The target was an FkbM family methyltransferase from Cyanophyceae.

Target sequence: MSTSSFLYRRLSPWITCEFKLSNQKTIALKNKYEIASFKDVFCHPFYWQVFHWVKQPPNLVVDCGAHCGHFSIMADICFKSKFINSSVNYILVEPNPYLIPVINKNLQDADLDSRSYLKQGLLGAKSGSNKLWINHNNYLATGLHHNSKSKPCEIPYVNLS

Starting minibinder sequence: EEYLKNVAVPFGNDLTLVAEEISVKDYKRLKEVLKELKKAYEEGDEEKIDKLAKELARIMVKNGIAIIDNGRLFTFRAKESLNN

A model of the two together, with the target as the first chain:
Amino acid sequence: MSTSSFLYRRLSPWITCEFKLSNQKTIALKNKYEIASFKDVFCHPFYWQVFHWVKQPPNLVVDCGAHCGHFSIMADICFKSKFINSSVNYILVEPNPYLIPVINKNLQDADLDSRSYLKQGLLGAKSGSNKLWINHNNYLATGLHHNSKSKPCEIPYVNLS
Amino acid sequence: EEYLKNVAVPFGNDLTLVAEEISVKDYKRLKEVLKELKKAYEEGDEEKIDKLAKELARIMVKNGIAIIDNGRLFTFRAKESLNN
Repeated sequence: MSTSSFLYRRLSPWITCEFKLSNQKTIALKNKYEIASFKDVFCHPFYWQVFHWVKQPPNLVVDCGAHCGHFSIMADICFKSKFINSSVNYILVEPNPYLIPVINKNLQDADLDSRSYLKQGLLGAKSGSNKLWINHNNYLATGLHHNSKSKPCEIPYVNLS
Repeated sequence: EEYLKNVAVPFGNDLTLVAEEISVKDYKRLKEVLKELKKAYEEGDEEKIDKLAKELARIMVKNGIAIIDNGRLFTFRAKESLNN
């Protein structure tokens, strides 16, 4: 267990962690799970290495399992930094309904909401729906399996055709 | 009354707490709190961890202390629960 994970976790009841974006707005990281999501995307060298090799901005990015929306936000920062006139569009798919307001707020703070389309649902080649077991005390811990602190939610499958 | 400028205090392998300006008194207390927080973590003293974390949060907000984490600067603002 890393020292950084400990420090952020134990400070989070008292203070909100913030990261300042290039548009002078901030992304708020309200709990240990939002901080972990942000660090996995913004601090992990794999994601930065991938964008380093991109020669032209894409027209569309599809962010499957968007979680807090941090990947799409990082991608847009990278594309705007590397390609001054880029105007990339985003589709974000997230099955957990409790994350939808989190994603919307983050997209608004990043000035990305007008170029983003957020779909709540399960991504797959299936139709209909399935159940997700959501922990209301820890809404970032979601799975297809029941546990004692989760409740089932009927989540439709989304087809991106 | 006496102040330090451009202070950096490492915490673990990957974090550095930074302040543009901090009093010598608060700097000494910051280092003490960080040391005691590590000790409380090793002892598993959850109540002491919470007390020290709250005090650390107060020092950080008062002095505008930020964290550099893998080259990224994170800032902090108080929640209502800190109530200072």

Every structure and binding outcome here came from computation rather than experiment.

Two edits, alanine 57 to valine and phenylalanine 76 to histidine, were predicted to render the binder far more potent at binding the target. Val57 kept the alanine's contacts with target Trp14 and Ile15 and also reached Leu11. His76 stayed against target Ile15 and Cys17, while adding packing and a hydrogen bond to Tyr8, which lost its bond to binder Asp69. Fuller hydrophobic packing and a polar ring beside the tyrosine were both plausible benefits, though neither edit was isolated. This candidate became the incumbent.

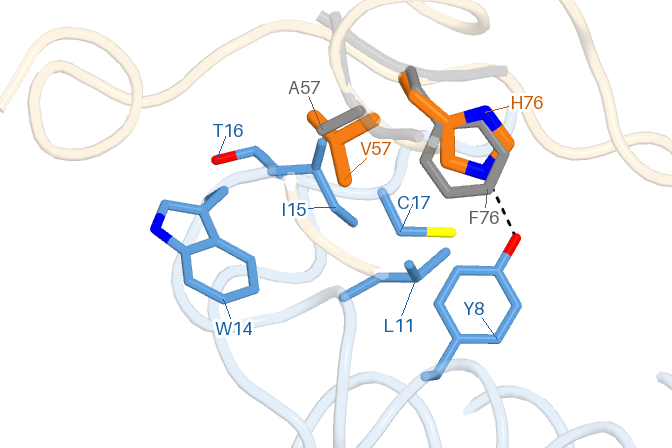
Phenylalanine 76 to histidine and alanine 57 to valine, with old side chains gray, new ones orange, and target residues, including Tyr8, Leu11, Trp14 and Ile15, blue. In every panel, a dashed line is a polar contact in that particular model; a bond that most other predictions lack is treated as absent in the text.

Introduced into the incumbent, aspartate 69 to glutamate gave a predicted affinity that was severely compromised. Asp69 had formed a hydrogen bond to target Ser4 and a salt bridge with Lys39, and had rested against Cys43. The candidate could not be placed reliably on the target, so no contacts explained why one extra methylene cost so much. It was set aside.

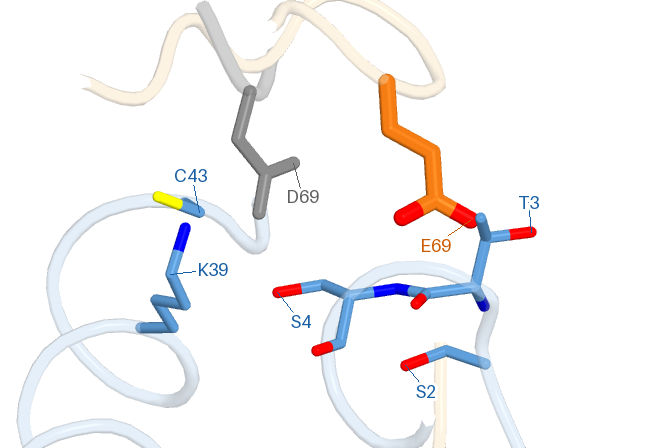
Aspartate 69 to glutamate, overlaid on the earlier design's pose near target Ser4, Lys39 and Cys43.

With aspartate 14 to threonine and histidine 76 to glutamine present, the binder's hold was expected to loosen greatly. Thr14 gave up the aspartate's hydrogen bonds to target Thr3 and only grazed Ser4. Gln76 retained target Ile15 but lost Tyr8 and Cys17, suggesting that a flexible amide was a poor substitute for a flat ring that both packed and hydrogen-bonded. Either edit could have contributed, and neither was kept.

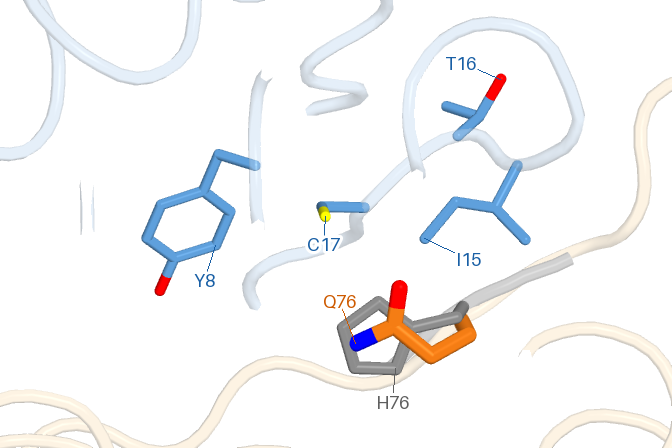
Histidine 76 to glutamine, with target Tyr8, Ile15, Thr16 and Cys17.

Between the incumbent and a candidate carrying valine 57 to methionine and phenylalanine 74 to tyrosine, the better predicted binder was the incumbent, by a wide margin. Met57, although longer than valine, no longer met target Leu11. Tyr74 remained against target Cys17, Phe19 and Phe38 but lost Leu29, Lys39 and Cys43. Its hydroxyl may have been hard to accommodate in this largely nonpolar pocket, although the two effects could not be separated.

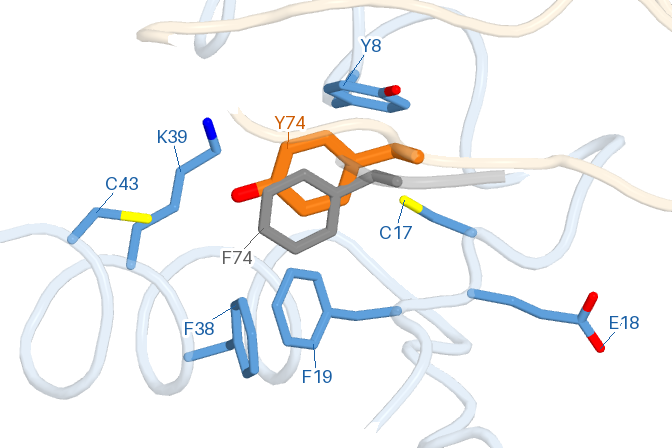
Phenylalanine 74 to tyrosine, among target residues including Cys17, Phe19, Phe38 and Cys43.

When aspartate 14 to arginine was introduced into the incumbent, computed binding was left essentially unchanged. The hydrogen bonds from this loop position to target Thr3 disappeared, and Arg14 merely brushed target Ser4 and Cys43. Those bonds therefore seemed dispensable, which pointed to Gln76 as the likelier liability in its earlier pairing with Thr14. The incumbent kept Asp14.

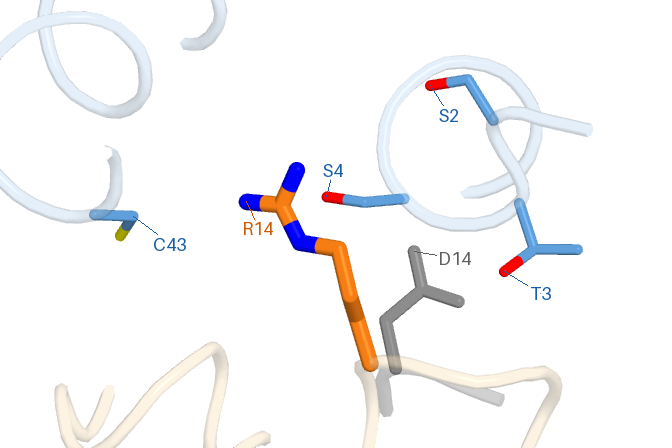
Aspartate 14 to arginine, with target Ser2, Thr3, Ser4 and Cys43.

Together, glycine 12 to alanine, threonine 75 to valine and lysine 79 to glutamine rendered the binder far less potent in the prediction. In the incumbent, Gly12 had lain at the fringe of target Thr3, and Thr75 had paired its backbone with that of target Glu18. Binder Lys79 had hydrogen-bonded to the target backbone at Ser12, Trp14 and Lys30. No dependable arrangement emerged for the candidate, leaving the responsible edit unknown, and all three were dropped.

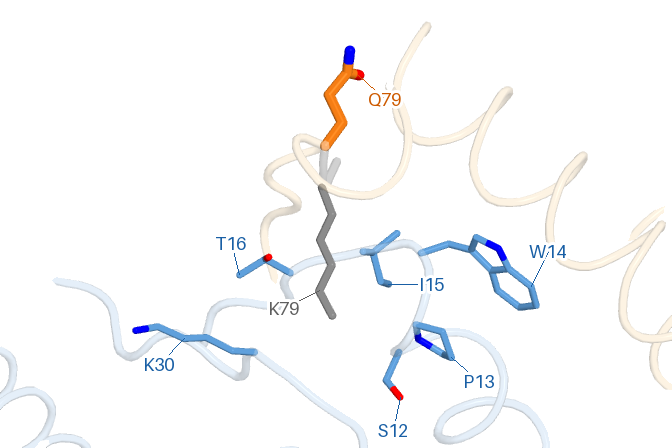
Lysine 79 to glutamine, with target Ser12 through Thr16 and Lys30.

Placed in the incumbent, arginine 72 to leucine gave a modelled affinity that was improved. Arg72, on the strand that paired with the target, had touched target Phe19 and Cys43 and hydrogen-bonded to the backbone of Phe42. Leu72 instead packed against target Phe19 and Phe42. A compact hydrocarbon probably suited these aromatic neighbours better than a charged group that was costly to remove from water. This candidate became the incumbent.

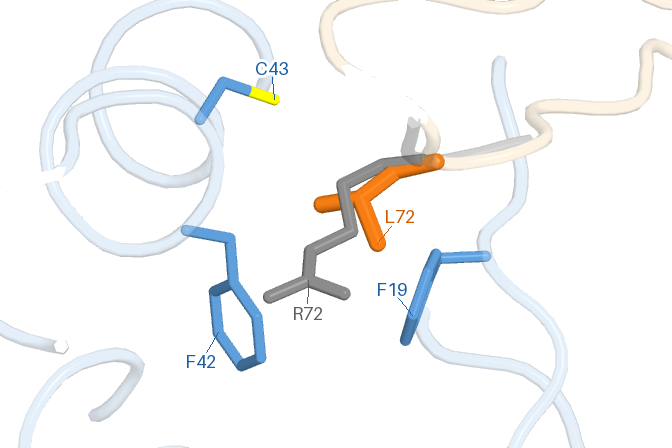
Arginine 72 to leucine, with target Phe19, Phe42 and Cys43.

With phenylalanine 11 to histidine, leucine 73 to arginine and lysine 79 to asparagine in place, the binder's hold was predicted to loosen. His11 kept target Thr3 but lost Leu7, while Arg73, like the leucine, scarcely met the target. Asn79 lost the bond to target Lys30 but gained others to Pro13, Ile15 and Thr16. The added hydrogen bonds brought no net benefit, perhaps because hydrophobic packing was surrendered at position 11. The incumbent stood.

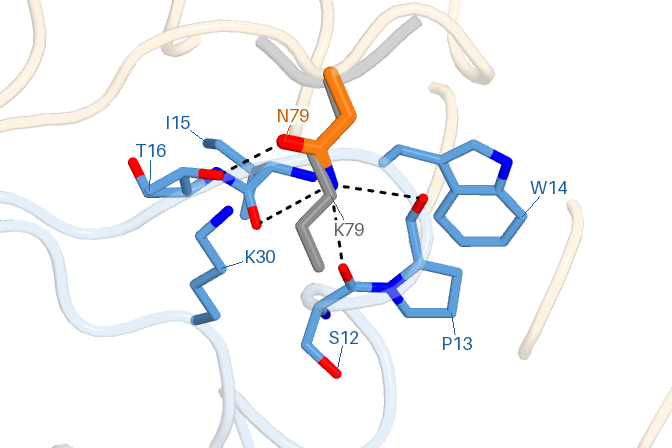
Lysine 79 to asparagine, with target Ser12 through Thr16 and Lys30.

Of the incumbent and a candidate with asparagine 6 to glycine and asparagine 83 to leucine, neither was clearly the better predicted binder. Both positions lay in binder loops and made no lasting contact with the target before or after editing, consistent with the lack of effect. The edits were not carried forward.

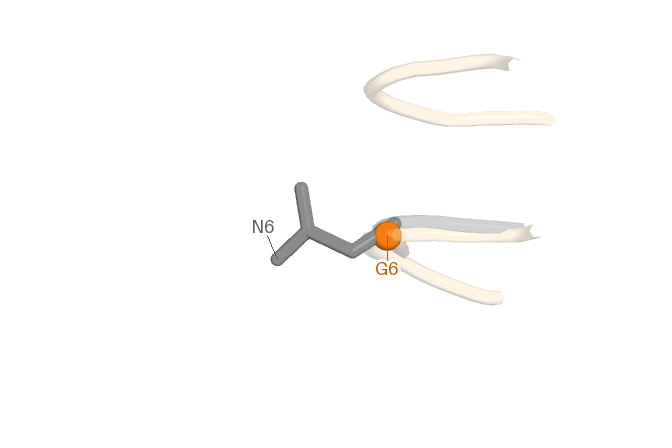
Asparagine 6 to glycine, with no target residue close enough to be drawn.

When phenylalanine 74 to valine was introduced into the incumbent, predicted binding was greatly weakened. The ring had reached target Cys17, Phe19, Phe38, Lys39 and Cys43, whereas Val74 reached only Cys17. Binder Asn70 also lost its hold on target Cys43. Valine is hydrophobic and well suited to a strand, so this single edit suggested that the pocket also required the reach and broad surface of the ring. Phe74 was retained.

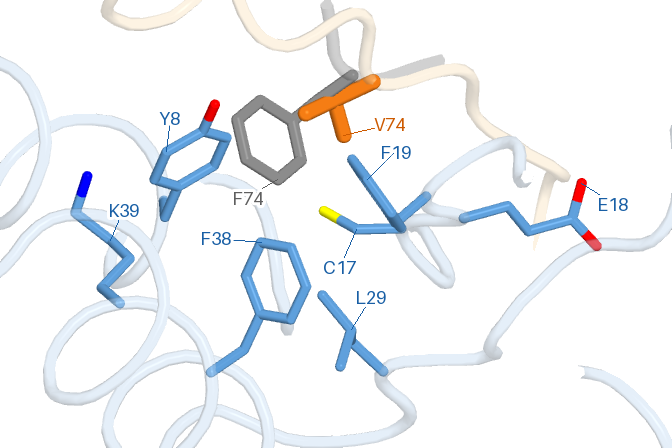
Phenylalanine 74 to valine, among target residues including Cys17, Phe19, Leu29 and Phe38.

Leucine 15 to tyrosine was computed to render the binder much less potent. From its strand, Leu15 had nestled against Thr3, Ser4 and Leu7 in the target's N-terminal helix. The candidate yielded no trustworthy model of the complex, so crowding of that helix by the larger, rigid ring remained only a possible explanation. The edit was discarded.

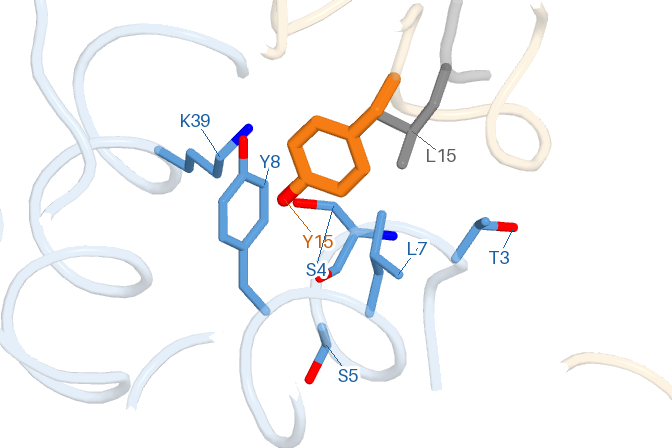
Leucine 15 to tyrosine, overlaid on the earlier design's pose near target Thr3, Ser4, Leu7 and Tyr8.

Introduced into the binder, lysine 38 to glutamine gave an expected affinity that was conserved. Although its neighbour Leu37 in the binder's first helix touched target Phe6, neither Lys38 nor Gln38 engaged the target persistently. The positive charge there appeared to matter little, and the incumbent remained as it was.

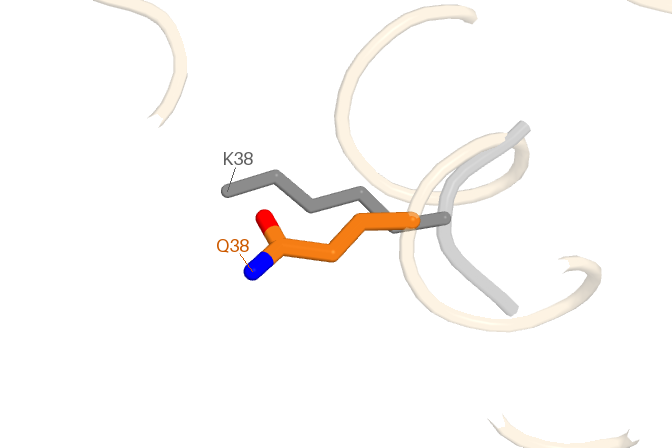
Lysine 38 to glutamine, with no target residue near enough to appear.

Once leucine 15 to tryptophan and alanine 78 to lysine were present, the binder's modelled hold loosened sharply. Trp15 kept target Ser4 and Leu7 and exchanged Thr3 for Tyr8, while position 78 still only skimmed target Trp14. Elsewhere, despite some new contacts, binder Leu37, Ala53 and Met60 lost their packing against target Phe6, Arg10 and Leu11, respectively. The bulky indole may have shifted the target helix in its seat, though Lys78 could not be excluded as a cause. Neither edit was kept.

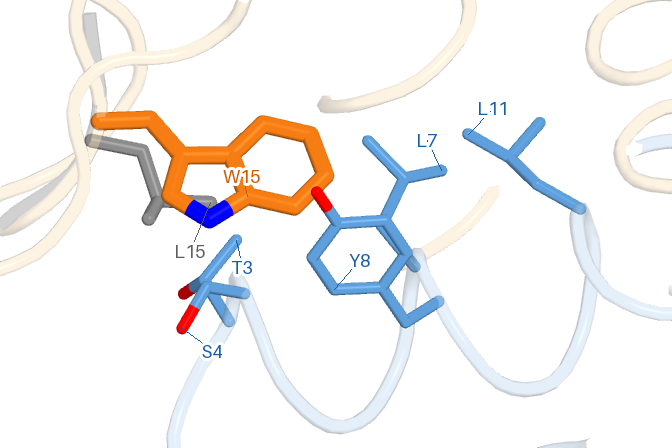
Leucine 15 to tryptophan, with target Thr3, Ser4, Leu7, Tyr8 and Leu11.

Between the incumbent and a candidate combining glutamate 21 to arginine, aspartate 69 to glutamate and leucine 73 to lysine, the better predicted binder was the candidate. Glu69 preserved the salt bridge to target Lys39 and added a hydrogen bond to Ser4 and packing against Cys43, which Asp69 lacked in this incumbent. Position 21 still had no stable target contact, and position 73 remained marginal to target Glu18 and Phe19.

The same glutamate had fared very badly alone, before Leu72 was adopted. Its effect thus appeared to depend on context, perhaps on Leu72 or on the added positive charges, but the contacts did not settle the matter. All three edits passed into the new incumbent.

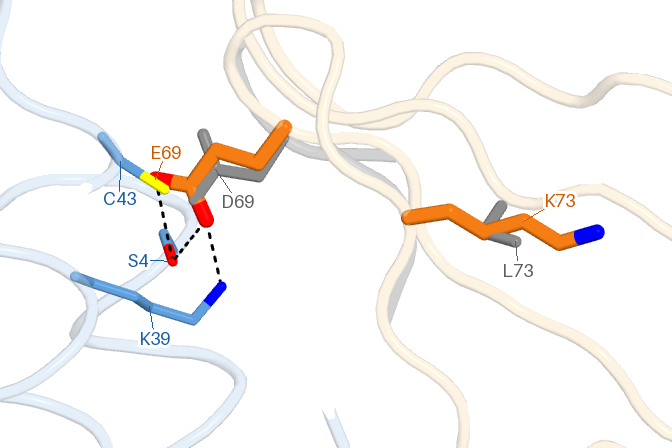
Aspartate 69 to glutamate and leucine 73 to lysine, with target Ser4, Lys39 and Cys43.

When leucine 15 to phenylalanine and valine 57 to alanine were introduced, computed binding was severely weakened. Phe15 kept target Thr3 and Ser4 and added Leu7, but Ala57 lost target Leu11 and Ile15, retaining only Trp14. Binder Leu37 also parted from target Phe6. Thinner packing at position 57 and another aromatic ring at position 15 were both credible causes, and the incumbent was retained.

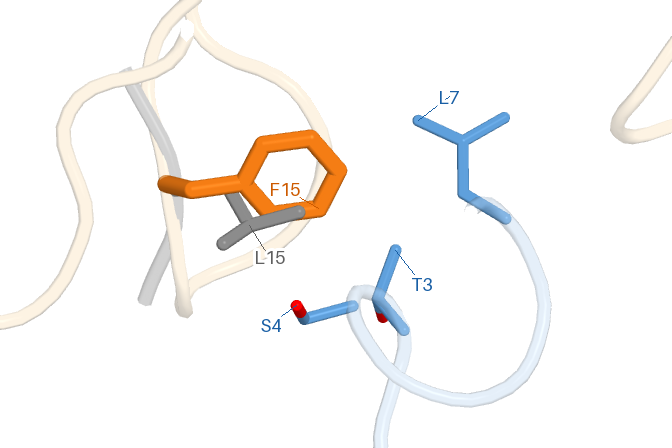
Leucine 15 to phenylalanine, with target Thr3, Ser4 and Leu7.

Phenylalanine 74 to aspartate, together with lysine 79 to glycine, was predicted to render the binder far less potent. Phe74 had occupied the pocket of target Cys17, Phe19, Phe38 and Cys43, and Lys79 had lain along target Trp14 and Ile15. The candidate's position on the target was too uncertain to interpret. A charge in a nonpolar pocket and the removal of the lysine side chain could each have been costly, and both edits were dropped.

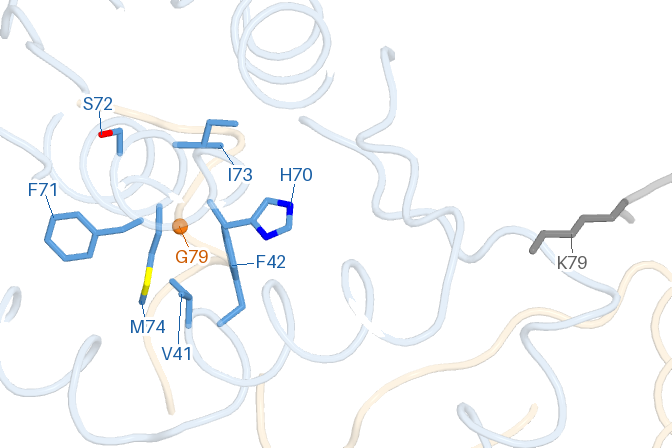
Lysine 79 to glycine, overlaid on the earlier design's pose, with target Val41, Phe42 and His70 through Met74.

With glutamate 69 to alanine, asparagine 70 to glycine and lysine 79 to arginine present, the binder's hold was expected to slacken greatly. Ala69 forfeited the hydrogen bond to target Ser4 and the salt bridge to Lys39, and Gly70 lost the asparagine's contacts with target Phe42 and Cys43. Arg79 preserved most of the lysine's interactions, except the bond to target Ser12. The losses at positions 69 and 70 seemed the likelier cause, though they were not isolated. The incumbent stood.

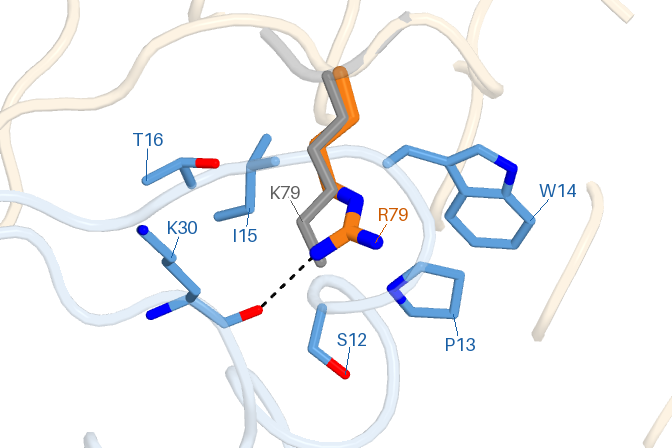
Lysine 79 to arginine, with target Ser12 through Thr16 and Lys30.

The best design overall carried Arg21, Val57, Glu69, Leu72, Lys73 and His76. It was predicted to bind far better than the starting design, with a confidently modelled interface.

Final sequence: EEYLKNVAVPFGNDLTLVAERISVKDYKRLKEVLKELKKAYEEGDEEKIDKLAKELVRIMVKNGIAIIENGLKFTHRAKESLNN

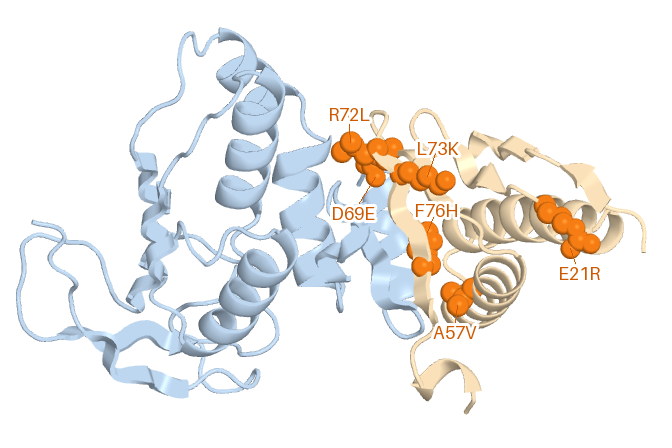
The whole final complex, with the target pale blue, the binder pale orange and side chains that differ from the start as orange spheres.

The predictions favored a binder strand paired with the target's, through backbone bonds from binder Thr75 and Arg77 to target Glu18 and Thr16. Along that strand they preferred leucine at 72 against target Phe19 and Phe42, phenylalanine at 74 in the adjoining pocket, and histidine at 76 beside target Tyr8. Moderately sized aliphatic side chains suited the target's N-terminal region: leucine at binder position 15, and valine at 57 against target Leu11, Trp14 and Ile15. The support for Val57 and His76 came only from combined edits.

Around this core, the favored design set an acid at 69 against target Lys39, acids at 46 and 50 against target Arg10, and its Asn70 and Lys79 against the target backbone. The predictions disfavored aromatic rings at binder position 15, smaller or more polar residues at 74, and every combination that replaced Lys79, while edits confined to positions away from the target offered no gain.